Researcher: The target is uronate dehydrogenase, with this sequence: MHVLLTGAAGGVGTLLRELLPPHGHTLRLADLRPVEGGLTFDLRDTDAVREAVRGVDAVVHLGGISLEDSFANILGANIQGTYELYEAARLEGVKRIVFASSNHAVGYTPLTGELIGSDTPARPDTYYGLSKVFGEGLASLYADKHGIETVSIRIGSCFAKPRSPRMLSTWLSPTDCARLVHAALTAPDVGHTVVNGISANTRAWWDLSTARALGYHPQDDAEIYAAELGELDPDSPDATLLGGFFTTL

The starting design is a 68-residue minibinder: MTKEELEKKLEKGNAEAEKKGNSALLEYLADQDFQDRLLKALSSGDAADFDEAIRKLAPGFPEFIFNA

Co-folded model of the target and the binder:
């Protein structure tokens, strides 16, 4: 597929620029910051967004603020920006979006030892997480009203390797991230589907059955790094709430 | 402040976040936009030191020591 990748200069975007094309996709790159061979614009620029989506088969939408920020900044970048993307897709006839949601859309979910499904209710931990709840809702609206299908990926911790004991549970490896995005781009008849985006972690808190039903086959397990990491403090937010220390921001 | 000076501060900050097991702070310090905001605040004098810059830009991380 020919795919618009927003957020191409970010952490996940940088990984996908290398790891997604081997799955048979070509990328049009976009970010607020300059990227080699890419487009530079703010997602709130209606005309630039519409031009960027013109002629692509699908969008992988990573663009926005990736951390907690003021409500005003989140409202502009993540809420207004995601709306502009979906409306541009509608106007240009783009019918598939992969939306970067977050574990922080459900960050106040208690960790009880029970696996957490992708159908768990919204419990955002931040304005950032709340903006991802909005994006999931917007995706649902555009799927039902306009036939624009979306897979919303509640992304765990996407790094080259896990860097904390919490990430033994939440890690999404770069190669599994590309596998999941590829499945989300190519699965038929997804309507609006929410999936939990982690690797096949021995210590997973999240159930992967919905992601596997799309054809996602994770190959990596954070457990191979467990000896290099300390123990999770059982009294910390990282051990008690899905969003961990984001709940304290 | 230079970018090289910021990188040295980030190395110490990352080591402290790993020692404390604070996964959210690791995500903040790895974020390029956050690093750019740190450099701007420290270079302009809007923050007197790395700890003050962190507190202003991400107020949920009290009491981490980044200037040691």
């Amino acid at each position: 597929m020919h795919v618009l990748l927003t957020g191409a200069a970010g952490g996940v975007g940088t990984l996908l620029r290398e790891l997604l094309p081997p799955h048979g996709h070509t990328l049009r790159l976009a970010d607020l910051r300059p990227v080699e061979g890419g487009l530079t614009f703010d997602l709130r620029d209606t005309d630039a967004v519409r031009e960027a989506v013109r002629g692509v088969d699908a969008v992988v939408h990573l663009g926005g603020i990736s951390l907690e920020d003021s409500f005003a900044n989140i409202l502009g970048a993540n809420i207004q920006g995601t709306y502009e993307l979906y409306e541009a897709a509608r106007l240009e006839g783009v019918k598939r979006i992969v939306f970067a949601s977050s574990n922080h859309a459900v960050g106040y979910t208690p960790l009880t030892g029970e696996l957490i499904g992708s159908d768990t209710p919204a419990r955002p931990d931040t304005y950032y997480g709340l903006s991802k709840v909005f994006g999931e809702g917007l995706a649902s609206l555009y799927a039902d009203k306009h036939g624009i299908e979306t897979v919303s990926i509640r992304i765990g911790s996407c790094f080259a390797k896990p860097r904390s004991p919490r990430m033994l549970s939440t890690w999404l490896s770069p190669t599994d991230c590309a596998r999941l995005v590829h499945a989300a781009l190519t699965a038929p008849d997804v309507g609006h589907t929410v999936v939990n985006g982690i690797s096949a972690n021995t210590r997973a808190w999240w159930d992967l059955s919905t992601a596997r039903a799309l054809g996602y086959h994770p190959q990596d397990d954070a457990e191979i790094y467990a000896a290099e990491l300390g123990e999770l403090d059982p009294d910390s937010p990282d051990a008690t709430l899905l969003g961990g220390f984001f709940t304290t921001l | 402040m230079t970018k090289e000076e910021l990188e040295k501060k980030l190395e110490k900050g990352n080591a402290e976040a790993e020692k404390k097991g604070n996964s959210a702070l690791l995500e903040y310090l790895a974020d390029q936009d956050f690093q750019d905001r740190l450099l701007k605040a420290l270079s302009s004098g809007d923050a007197a030191d790395f700890d003050e810059a962190i507190r202003k830009l991400a107020p949920g991380f009290p009491e981490f020591i980044f200037n040691a």

What does the site look like?

Modeller: Each effect reflects how a structure prediction model rates the interface, so structures and outcomes alike are computed, not measured. The target offers hydrophobic side chains at Leu67, Phe159, Phe245, Phe246 and Leu249, along with charged ones at Arg33, Asp69, Arg163, Arg166 and Asp238. The binder's second helix lies against the hydrophobic group. Its first helix reaches target Arg163, and its third forms salt bridges with target Arg33 and Asp69.

Researcher: What does D51L, in the binder's fourth helix, do?

Modeller: It is predicted to be deleterious, so the starting design remains the incumbent. Neither aspartate nor leucine makes a lasting target contact here, and the interface does not explain the loss.

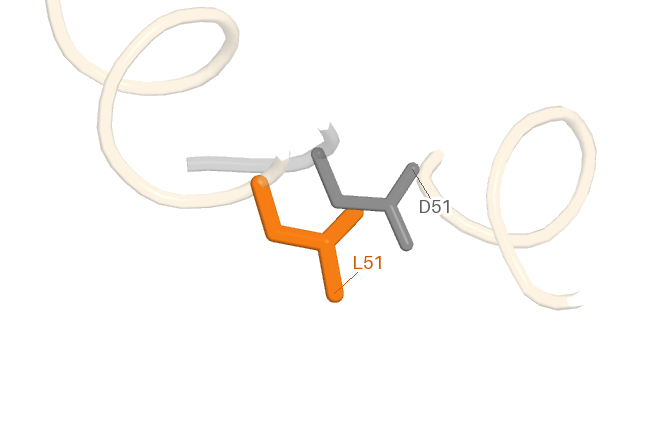
D51L, with the old side chain gray and the new one orange; target residues, blue in close-ups, are too distant to appear. Here and below, any dashes link polar atoms that lie close in one sampled model; the text counts only contacts that most of the models share.

Researcher: What about E18D/S23M/Y28D/D36L?

Modeller: This candidate is predicted to be strongly deleterious. In the incumbent, Glu18 pairs with target Arg163, Ser23 meets target Arg166 and Asp238, and Asp36 grazes target Arg33. Binder Tyr28 rests against target Leu67, Phe246 and Leu249 and hydrogen-bonds to the Glu68 backbone. The candidate cannot be placed reliably, and no single edit can be blamed.

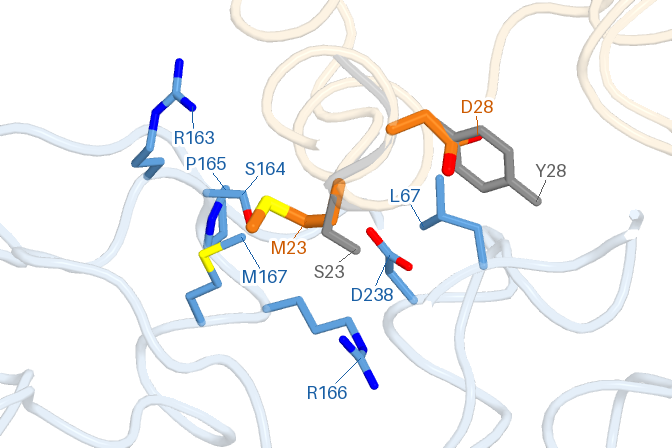
Y28D and S23M, with target residues including Leu67, Arg166 and Asp238.

Researcher: And L6F/N14D/E16L/R37K?

Modeller: The set is predicted to be beneficial and becomes the incumbent. Binder Asn14 hydrogen-bonds to target Arg163, whereas Asp14 forms a salt bridge with it. Lys37 keeps the arginine's salt bridge to target Asp69, positions 6 and 16 stay off the interface, and the binder's Gly60 backbone gains a hydrogen bond to target Thr248. The new charge pair is a plausible contributor, but no candidate isolates it.

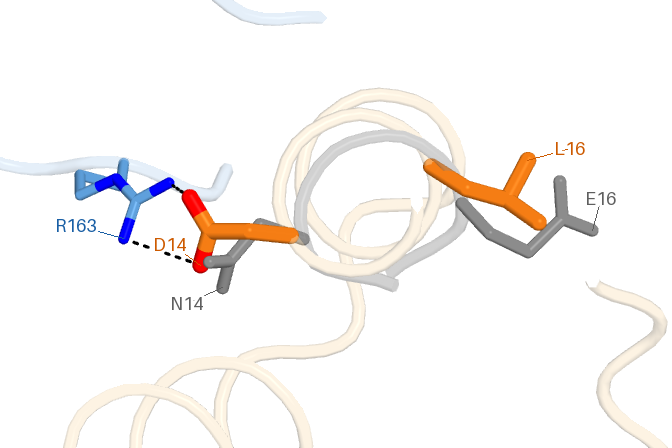
N14D and E16L, with target Arg163.

Researcher: How does Y28L, in the second helix, compare with that incumbent?

Modeller: It is predicted to be strongly deleterious, leaving no dependable pose. Leucine is hydrophobic, but probably too short to span target Leu67, Phe246 and Leu249 as tyrosine does. It also has no hydroxyl to offer the target's Glu68 backbone.

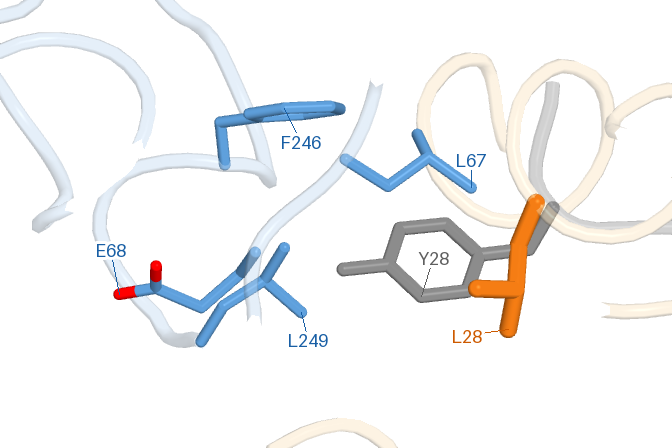
Y28L, with target Leu67, Glu68, Phe246 and Leu249.

Researcher: What happens with E18K, in the first helix?

Modeller: The charge reversal is predicted to be deleterious. Glutamate's salt bridge to target Arg163 gives way to a glancing contact, as might be expected between two positive side chains. Binder Leu26 and Ala30 make new contacts with that arginine, apparently without compensating, while Leu26 loses its packing there and binder Gly60 its hydrogen bond.

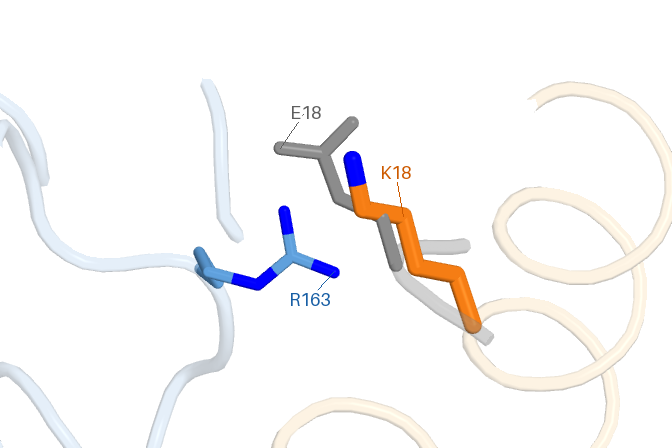
E18K, with target Arg163.

Researcher: And D31Y, in the loop after the second helix?

Modeller: That edit is predicted to be strongly deleterious. Both side chains lie against target Leu67, but tyrosine loses aspartate's hydrogen bond to target Ser66. A small polar residue seems to fit this turn better than a bulky ring.

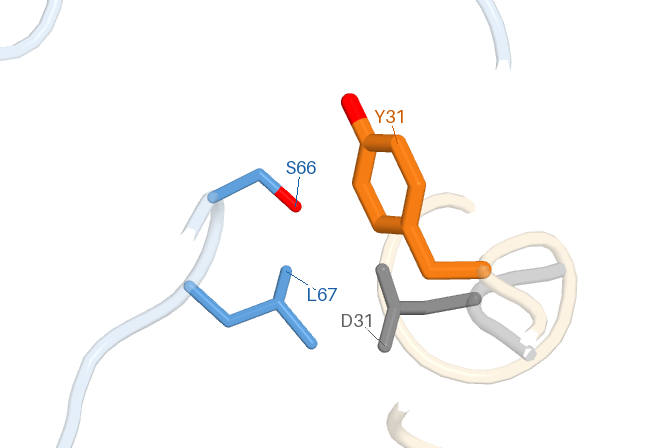
D31Y, with target Ser66 and Leu67.

Researcher: What does A53L do in the fourth helix?

Modeller: It is predicted to be beneficial and is carried forward. Alanine has no stable target contact, and leucine only brushes target Leu249. Elsewhere, binder Lys56 gains packing and a backbone hydrogen bond with target Thr248, and binder Glu18 settles against target Arg163. Binder Asn22 and Ala24 leave target Phe245, and Ser23 loses its bond to target Asp238. The benefit may come from this reseating more than from leucine's own contact.

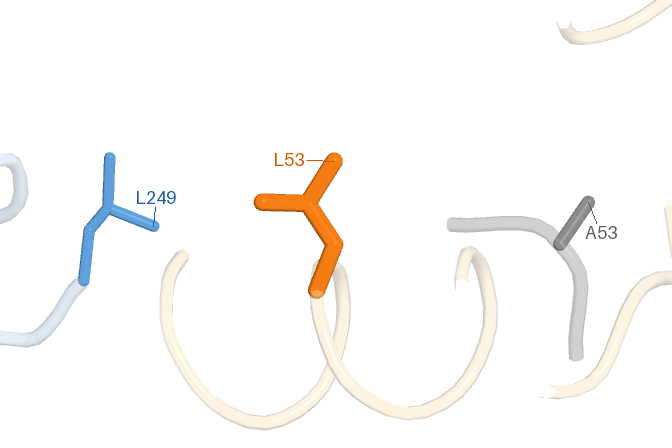
A53L, with target Leu249.

Researcher: And A47E, in the same helix?

Modeller: This one is predicted to be deleterious. Neither residue engages the target. Binder Lys56 loses its packing against target Thr248, but the contacts do not show why.

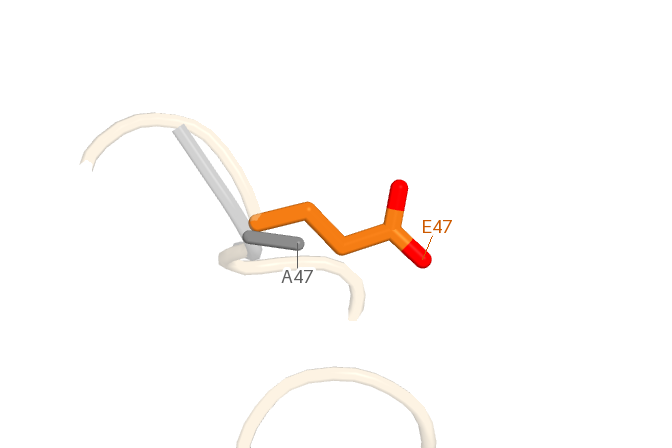
A47E, with no target residue near enough to draw.

Researcher: How does F34L, in the third helix, fare?

Modeller: It is predicted to be strongly deleterious, and the binder's placement becomes uncertain. In the incumbent, Phe34 only grazes target Leu67, which hardly explains so large an effect. The ring may help support the binder's own fold.

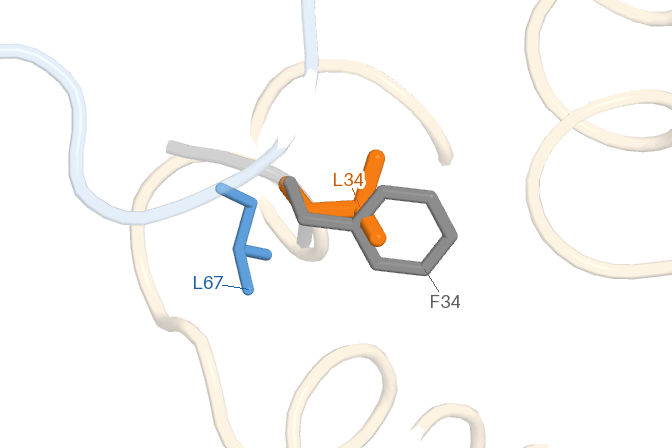
F34L, with target Leu67.

Researcher: What about A24Y, in the second helix?

Modeller: The candidate is predicted to be strongly deleterious. Alanine sits against target Phe246. Tyrosine keeps that contact and adds packing and hydrogen bonds with target Asp238 and Phe245, the latter bond through the backbone. However, binder Lys56 lets go of target Thr248, and binder Glu18 loses its packing against target Arg163. The ring may gain local contacts at the expense of the overall fit.

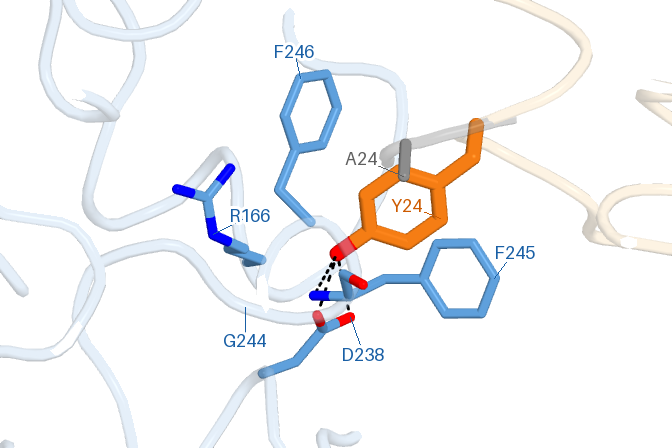
A24Y, with target Arg166, Asp238, Gly244, Phe245 and Phe246.

Researcher: And A30Y, further along that helix?

Modeller: It too is predicted to be strongly deleterious. Alanine lies against target Phe159, while tyrosine yields no reliable pose, suggesting there is little room for a ring.

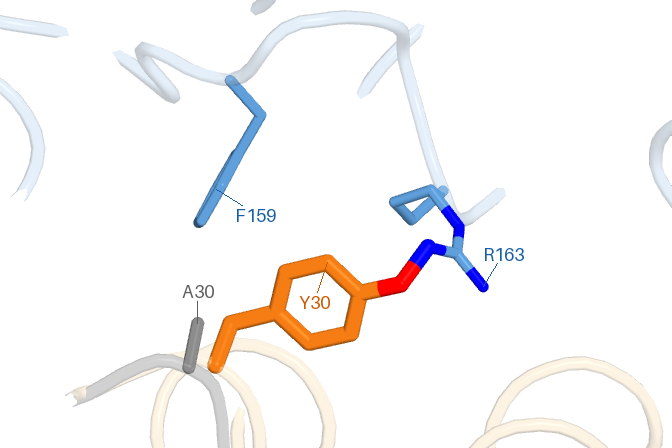
A30Y, with target Phe159 and Arg163.

Researcher: What comes of L26Q/E27V/D31Y/L57E?

Modeller: Together they are predicted to be strongly deleterious, with no trustworthy placement. The original residues touch target Arg163, Phe159, Leu67 and Leu249, respectively. D31Y is unfavorable alone in an earlier incumbent, but the share of each edit here is unknown.

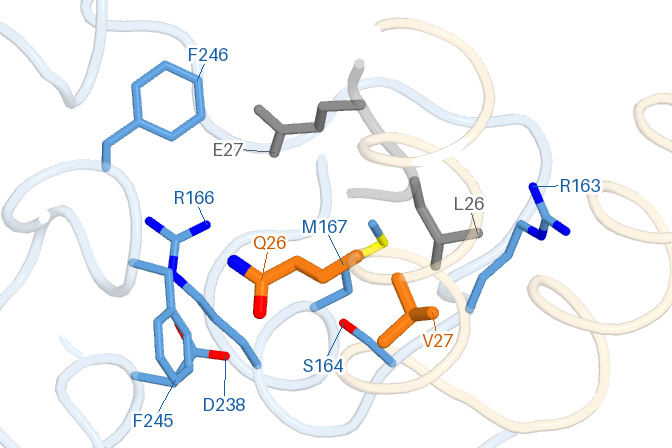
E27V and L26Q, with target residues including Arg163, Arg166 and Phe246.

Researcher: What about G21W, in the loop before the second helix?

Modeller: It is predicted to be strongly deleterious. Glycine just skims target Ser164 and Pro165, and with tryptophan no clear pose emerges. Either crowding or lost backbone freedom could be responsible.

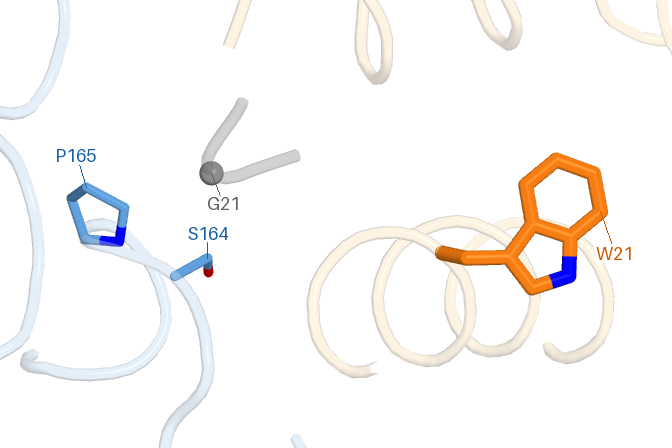
G21W, with target Ser164 and Pro165.

Researcher: And K56F, in the fourth helix?

Modeller: That replacement is predicted to be strongly deleterious. Lysine contacts target Thr248 and Leu249, whereas phenylalanine lies against target Glu68, Asp69 and Ser70. Contacts with target Phe245 and Asp238 return, but binder Glu18, Tyr28 and Leu57 lose packing against target Arg163, Phe246 and Leu249, respectively. The ring appears to draw the binder into a poorer position.

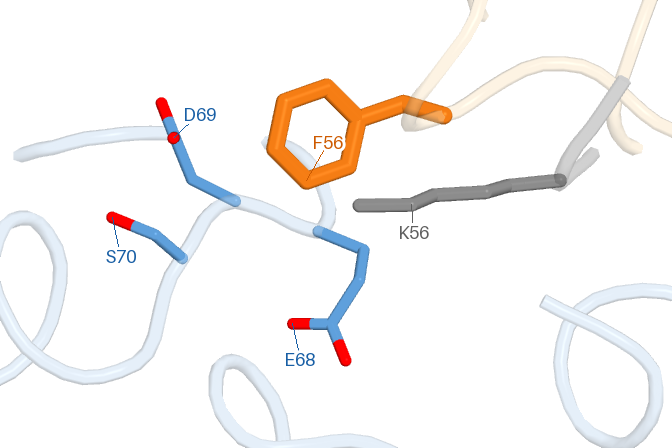
K56F, with target Glu68, Asp69 and Ser70.

Researcher: How does L26Y, in the second helix, turn out?

Modeller: Its effect is predicted to be strongly deleterious. Tyrosine keeps leucine's contact with target Arg163 and adds Met167, while binder Asn22 and Ser23 regain target Phe245 and Asp238. But binder Lys56 loses target Thr248 and Leu249. As with A24Y, extra bulk on this helix may dislodge the fourth.

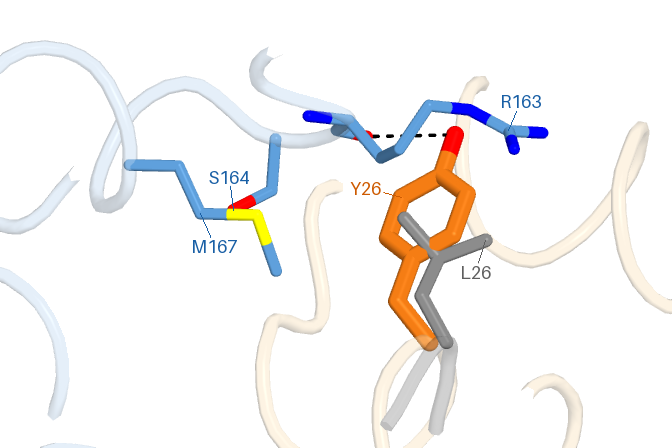
L26Y, with target Arg163, Ser164 and Met167.

Researcher: What does G21S do?

Modeller: It is predicted to be strongly deleterious. Glycine's light touch on target Ser164 and Pro165 again gives way to an uncertain pose. Since serine is small, tryptophan's bulk is unlikely to be the whole explanation. The loop may need a backbone shape, or a close approach, that only glycine allows.

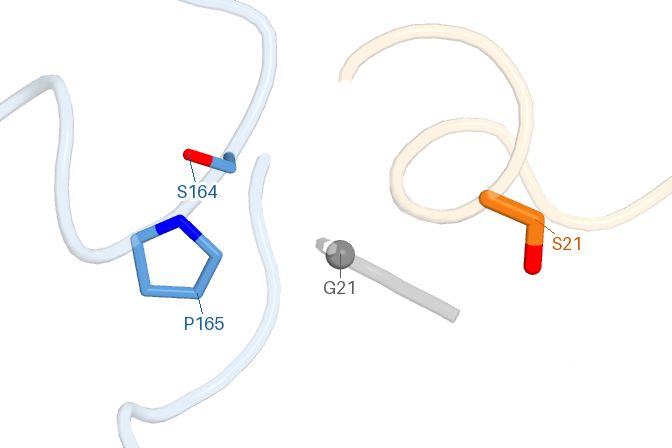
G21S, with target Ser164 and Pro165.

Researcher: And L39F, in the third helix?

Modeller: It is predicted to be beneficial and joins the incumbent. Neither side chain has a persistent target contact, so the interface offers no explanation. Better packing within the binder is one possibility.

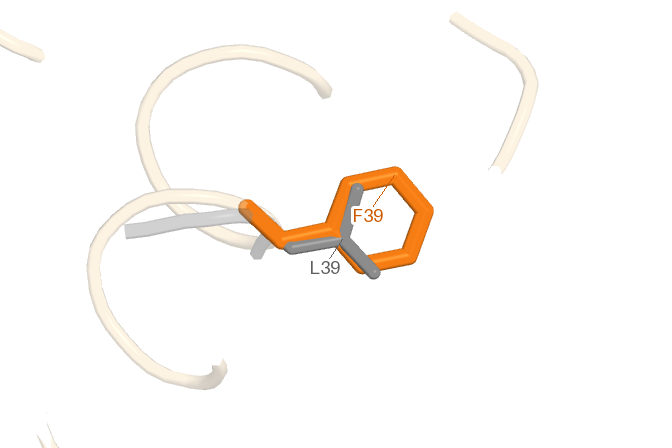
L39F, with no target residue near enough to draw.

Researcher: Which design is best overall?

Modeller: The one carrying L6F/N14D/E16L/R37K/L39F/A53L. Together these edits are predicted to be strongly beneficial relative to the start, and the interface is modelled with confidence. Its sequence is: MTKEEFEKKLEKGDALAEKKGNSALLEYLADQDFQDKLFKALSSGDAADFDELIRKLAPGFPEFIFNA

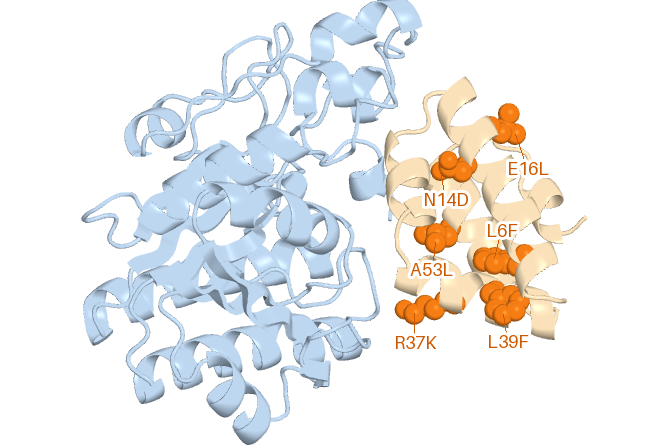
The final complex, with the target pale blue, the binder pale orange and side chains that differ from the start as orange spheres.

Researcher: What does this target want from a binder?

Modeller: The predictions favor a close-fitting second helix, with Tyr28 spanning target Leu67, Phe246 and Leu249, and small Ala24 and Ala30 against target Phe246 and Phe159. Binder Leu26 rests on target Arg163, and Asp31 on target Leu67.

Around that center they favor complementary charges: binder Asp14 and Glu18 for target Arg163, Glu27 for target Arg166, Asp33 for target Arg33, and Lys37 for target Asp69. Binder Lys56 and Leu57 cover the target's Thr248 and Leu249 edge. They also favor keeping binder Gly21, Phe34, Phe39 and Leu53, although these touch the target little or not at all.

In the binder, they disfavor a positive charge at 18, leucine at 28, 34 or 51, glutamate at 47, and aromatic rings at 24, 26, 30, 31 or 56, even where a ring adds contacts of its own.